# Reading a minibinder's interface with a lipoprotein

The target is a lipoprotein, or possibly one domain of it: MRYTKLALLAPCALLLSACTTVTPAFKDIGTRSGPCVDGGPDAVAQQFYDYRIQHNNNDLTGLRPYLSDSLAKLLNDASRNPDDRTILQSDPFSSNTTLPESADVASASTIPNTDARNIPLRVELKQGTQRWQDEVLMIREGQCWAVDDVRYLGANAHAPAGTLRQVLEKR

The starting minibinder is: QELSEEDRRYFQYLVSSYNYYGRRNPREREETREDFQRFLDRFDDPELRRELLEELRREAGEEFYRYLLQ

All structures here are modeled, so every effect on binding is a prediction rather than a measurement.

## The center of the interface

The first candidate changes the binder's tyrosine 13 to phenylalanine and serine 17 to methionine. With these replacements, contact with the target should weaken. In the starting design, our first reference, Tyr13 lies against the target's Glu135, Leu137, Asp149 and Arg151 and hydrogen bonds to Glu135. Ser17, one turn along helix 1, hydrogen bonds to Glu135 and Arg151. Both hydroxyls are now gone, and the model cannot place the binder reliably. This charged patch probably needs polar partners, though we cannot divide the blame between the replacements.

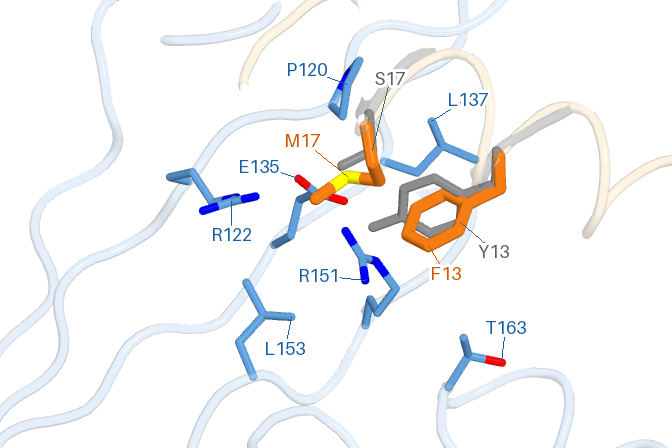
Tyrosine 13 to phenylalanine and serine 17 to methionine are overlaid on the earlier pose near Glu135 and Arg151, with old side chains gray, new ones orange and target residues blue. The close-ups each come from a single predicted structure, whose polar contacts are dashed; the text goes by what most predictions agree on, which may be fewer bonds.

With threonine 32 changed to valine in the binder's helix 2, predicted binding is weaker than for the reference. Thr32 only grazes the target's Arg151, yet exchanging its hydroxyl for a methyl leaves the docking uncertain. So marginal a contact does not explain the loss.

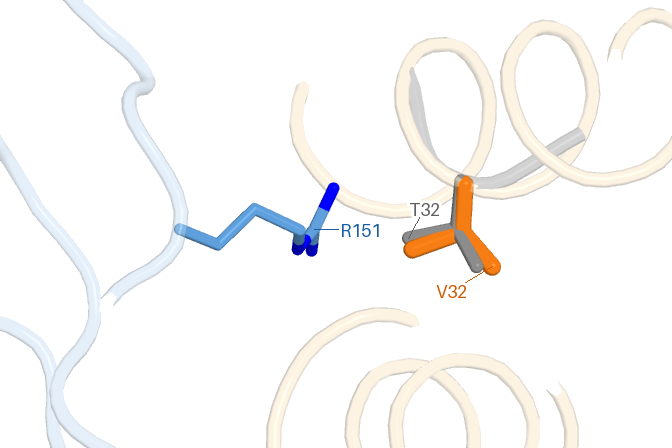
Threonine 32 to valine is overlaid on the earlier pose beside the target's Arg151.

Next, in helix 1, valine 15 goes to isoleucine and serine 16 to valine. The computed affinity comes out far ahead of the reference. Position 15 has no lasting target contact either way. Ser16 rested on the target's Pro120, and Val16 reaches both Pro120 and Asn118 as the binder shifts its pose. A compact hydrophobic group plausibly suits the proline ring better than a hydroxyl, although Ile15 may contribute too. This candidate becomes the reference.

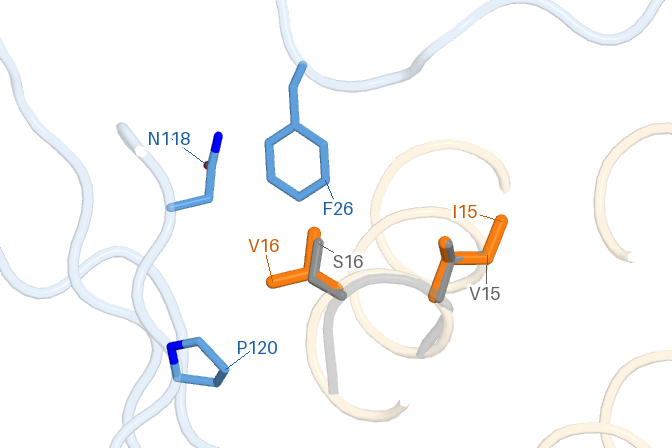
Serine 16 to valine and valine 15 to isoleucine appear with the target's Phe26, Asn118 and Pro120, the old binder overlaid on the new pose.

## The helix 1 face and the helices around it

When the binder's threonine 32 becomes alanine, arginine 49 tyrosine and glutamate 63 aspartate, contact with the target should strengthen. Ala32 gives up the faint touch on the target's Arg151, and positions 49 and 63, in helices 3 and 4, hold no persistent target contact before or after. The contacts offer no explanation. Alanine favors helices more than threonine or valine does, so the binder's own fold may benefit, but no replacement is tested alone. All three are carried forward.

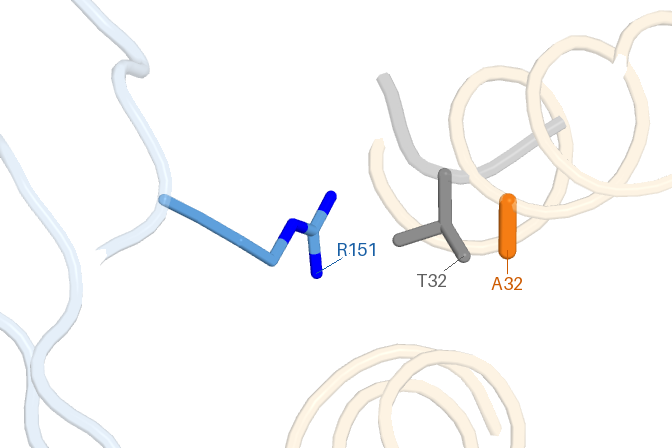
Threonine 32 to alanine is shown beside the target's Arg151.

With glutamine 12 changed to glutamate, tyrosine 13 to asparagine and valine 16 to glutamate, modeled binding is much weaker than for the reference. The binder's Gln12 sat against the target's Ala25 and Phe26, Tyr13 spanned the Glu135 patch and reached Phe26, and Val16 covered Pro120. The candidate has no dependable docked arrangement. Losing a broad ring while placing charges against nonpolar surfaces is a likely cause, and the reference stays.

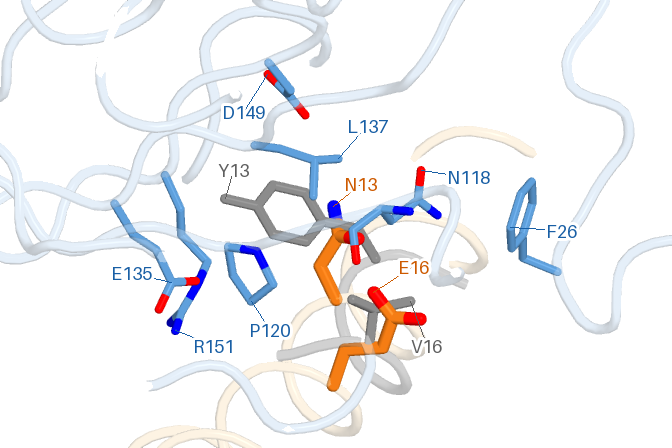
Tyrosine 13 to asparagine and valine 16 to glutamate are shown among the target's Phe26, Pro120, Glu135 and Arg151.

Now take tyrosine 21 to arginine and glutamate 28 to glutamine. The predicted affinity falls far behind the reference. The binder's Tyr21 lay on the target's Pro120 and Arg122 and hydrogen bonded to their backbone, while Glu28, from helix 2, formed a salt bridge with Arg122. The pair brings a positive charge toward Arg122 and removes its negative partner, which may be why the model no longer settles on a complex.

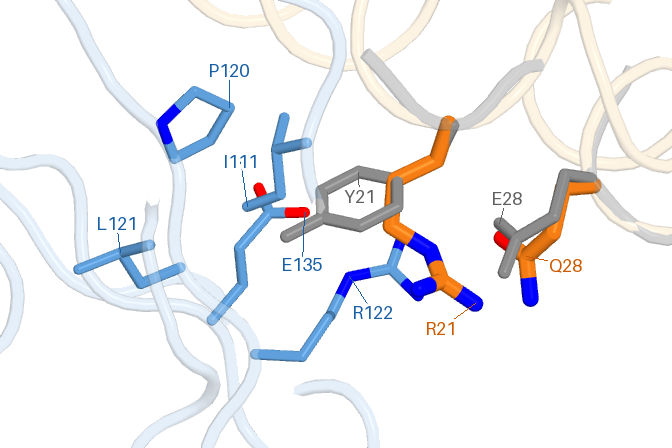
Tyrosine 21 to arginine and glutamate 28 to glutamine are overlaid on the earlier pose near the target's Pro120 and Arg122.

When glutamate 55 is changed to aspartate in helix 3, binding is expected to strengthen. Neither side chain keeps any contact with the target. The visible difference is in helix 1, where the binder's Arg9 gains a salt bridge and close packing with the target's Asp149. The effect is presumably indirect, and the contacts do not show how it travels. This candidate is the new reference.

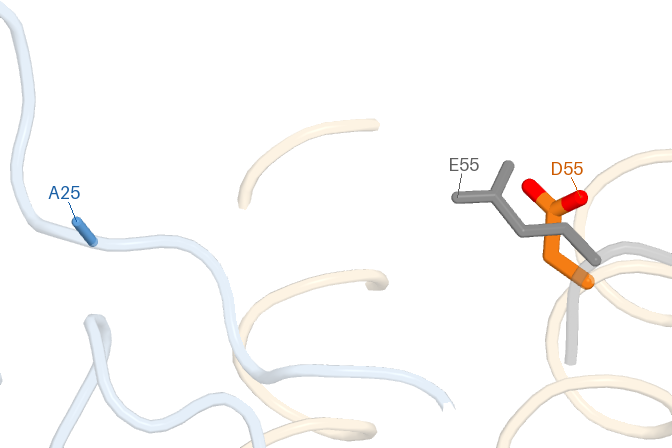
Glutamate 55 to aspartate is shown with the target's Ala25.

## The start of helix 1

With glutamate 6 changed to leucine and arginine 9 to alanine, computed binding is far weaker than for the reference. The binder's Glu6 touched the target's Arg165 and Glu169, uncomfortably near the like charges of Asp149 and Glu169. Arg9, despite its proximity to Arg165, made salt bridges with Asp148 and Asp149. The candidate cannot be positioned with any certainty. Losing those bridges probably outweighs any relief from repulsion, though Leu6 could be harmful in itself.

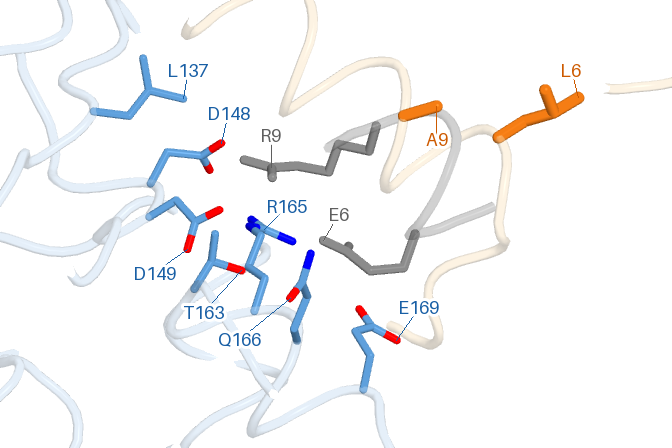
Glutamate 6 to leucine and arginine 9 to alanine are overlaid on the earlier pose near the target's Asp148, Asp149, Arg165 and Glu169.

## The target loop around Ile111

For tyrosine 20 to valine, the modeled affinity comes out far behind the reference. The binder's Tyr20 nestles against the target's Ile111, Thr114, Ile119 and Pro120 and hydrogen bonds to the backbone of Ser109. Val20 reaches only Ile111 and Pro112. The pose moves, bringing Ser17 onto the target's Pro120 but taking Glu6 off Glu169 and costing Arg9 its packing on Asp149. Valine seems too short to fill this site.

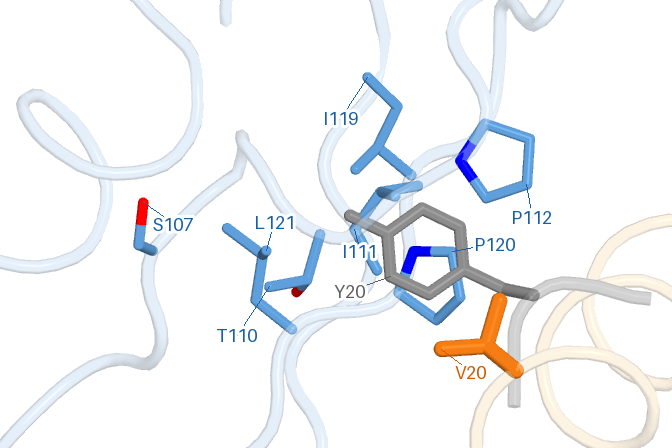
Tyrosine 20 to valine is shown with the target's Ile111, Pro112, Ile119 and Pro120.

When tyrosine 20 goes to phenylalanine instead, contact with the target should weaken sharply. The ring still meets the target's Ile111, Ile119 and Pro120, but the Ser109 hydrogen bond and the Thr114 contact disappear. Again the binder shifts, and its Arg9 stops packing against Asp149. Since only the hydroxyl is removed, I infer that a ring alone is insufficient: the polar tip appears to hold the binder in register.

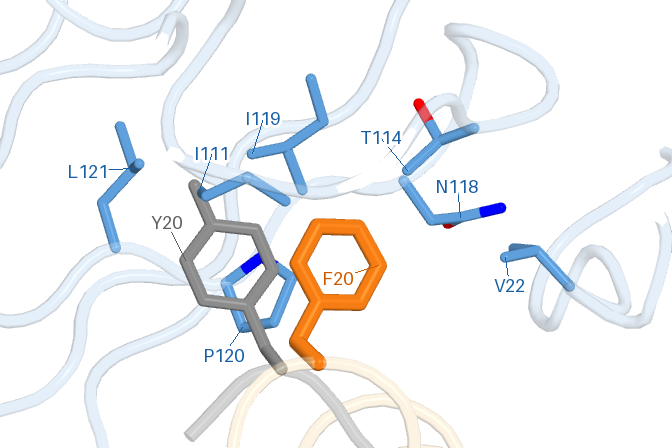
Tyrosine 20 to phenylalanine is shown with the target's Ile111, Thr114, Ile119 and Pro120.

## The patch around Glu135

With tyrosine 13 changed to asparagine and glycine 61 to arginine, predicted binding is much weaker than for the reference. Gly61 sits in a binder loop without sustained target contact, and the candidate's placement is unresolved. Asparagine can hydrogen bond, but probably cannot both reach the target's Glu135 and cover Leu137 and Arg151 as Tyr13 does. Losing a flexible glycine could also strain the loop.

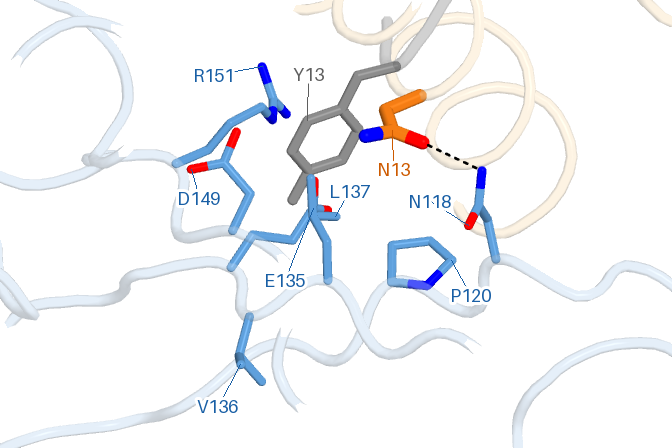
Tyrosine 13 to asparagine is shown with the target's Glu135, Leu137, Asp149 and Arg151.

Another candidate takes tyrosine 13 to methionine, serine 17 to isoleucine and arginine 23 to leucine. Its expected affinity trails the reference by a wide margin. The binder's Arg23, in a loop, only brushed the target's Asn113. The likelier trouble is that Met13 and Ile17 cannot replace the hydroxyl bonds to Glu135 and Arg151. No trustworthy binding mode emerges, as when both hydroxyls were removed earlier.

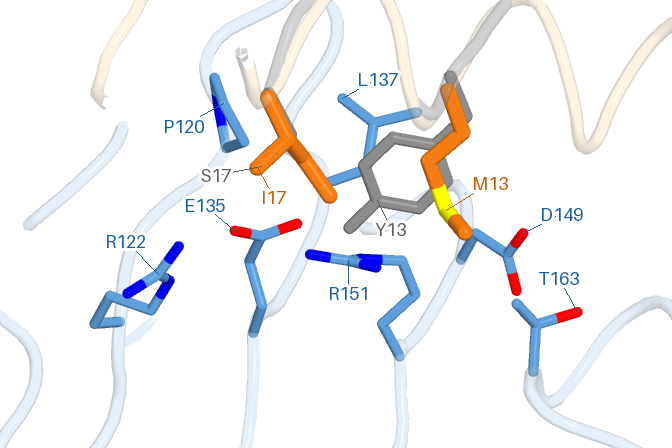
Tyrosine 13 to methionine and serine 17 to isoleucine are overlaid on the earlier pose near the target's Glu135, Leu137 and Arg151.

When glutamate 6 becomes histidine, tyrosine 13 phenylalanine and leucine 14 isoleucine, binding should weaken greatly. His6 leaves the target's Arg165 and Glu169 to hydrogen bond with Gln166, and position 14 still just skims Arg151. Phe13 keeps the tyrosine's packing partners but loses the Glu135 hydrogen bond. The pose shifts, and the binder's Arg9 lets go of Asp149. This fits a role for the Tyr13 hydroxyl without isolating it.

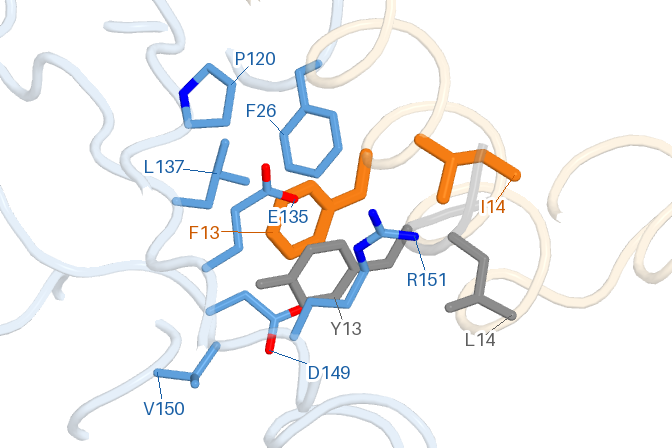
Tyrosine 13 to phenylalanine and leucine 14 to isoleucine are shown with the target's Glu135, Leu137, Asp149 and Arg151.

## The flanks of helix 1

With asparagine 19 changed to lysine, modeled binding is far weaker than for the reference. The binder's Asn19 lightly touches the target loop from Ile111 to Thr114, and Lys19 makes no lasting contact. Elsewhere, Tyr20 loses its bond to Ser109, Arg9 loses Asp149, and Arg24 approaches the like charge of the target's Arg122. New contacts from Tyr13 and Tyr21 to Glu135 do not compensate. Asn19 may help seat its neighbor Tyr20.

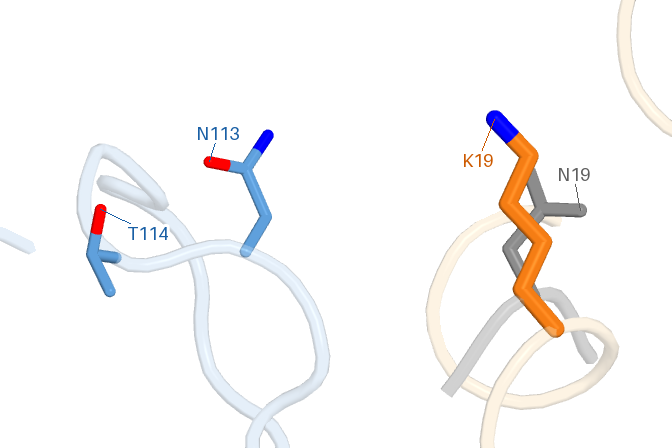
Asparagine 19 to lysine is shown beside the target's Asn113 and Thr114.

For glutamate 6 to leucine, leucine 14 to tryptophan and valine 16 to leucine, the predicted affinity lands far behind the reference. Leu6 puts a nonpolar group among the target's charged Arg165 and Glu169. Trp14 adds bulk where leucine only grazed Arg151, and Leu16 enlarges the side chain facing Asn118 and Pro120. The model finds no convincing fit. Crowding is plausible, but any of the three could be responsible.

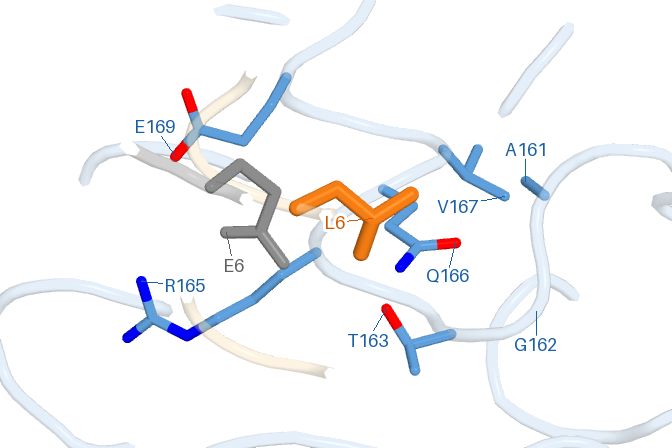
Glutamate 6 to leucine is overlaid on the earlier pose near the target's Arg165, Gln166 and Glu169.

## What the target asks of a binder

The best design is the candidate that introduced Asp55, and it also carries Ile15, Val16, Ala32, Tyr49 and Asp63. Its interface is modeled with confidence, and it is predicted to bind far better than the start.

Its sequence is: QELSEEDRRYFQYLIVSYNYYGRRNPREREEAREDFQRFLDRFDDPELYRELLEDLRREAGEDFYRYLLQ

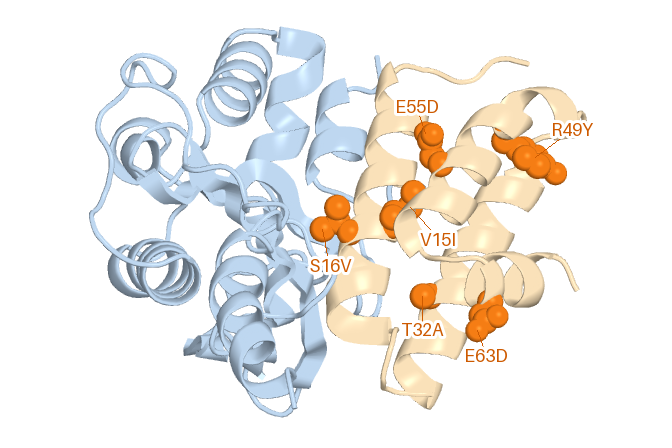
The final complex has the target in pale blue, the binder in pale orange and the side chains that differ from the start as orange spheres.

The predictions favor a binder whose first helix combines aromatic packing with well-placed hydroxyls. The clearest case is tyrosine at 20, which lies against the target's Ile111, Ile119 and Pro120 while bonding to the Ser109 backbone. They also favor keeping Tyr13 and Ser17 on the Glu135 and Arg151 patch, Tyr21 on Pro120 and Arg122, and a compact hydrophobic valine at 16, although these positions were only changed alongside others. Asn19 is preferred over lysine at the edge.

Around that core, the modeled complex pairs opposite charges: the binder's Arg9 with the target's Asp148 and Asp149, Glu28 with Arg122, and Asp35 with Arg151, the last untested. The predictions argue against stripping the central hydroxyls, shrinking the tyrosines, adding charge or bulk opposite Pro120, or breaking the salt bridges. Even Glu6, despite its acidic neighbors on the target, is never replaced in a candidate that does better.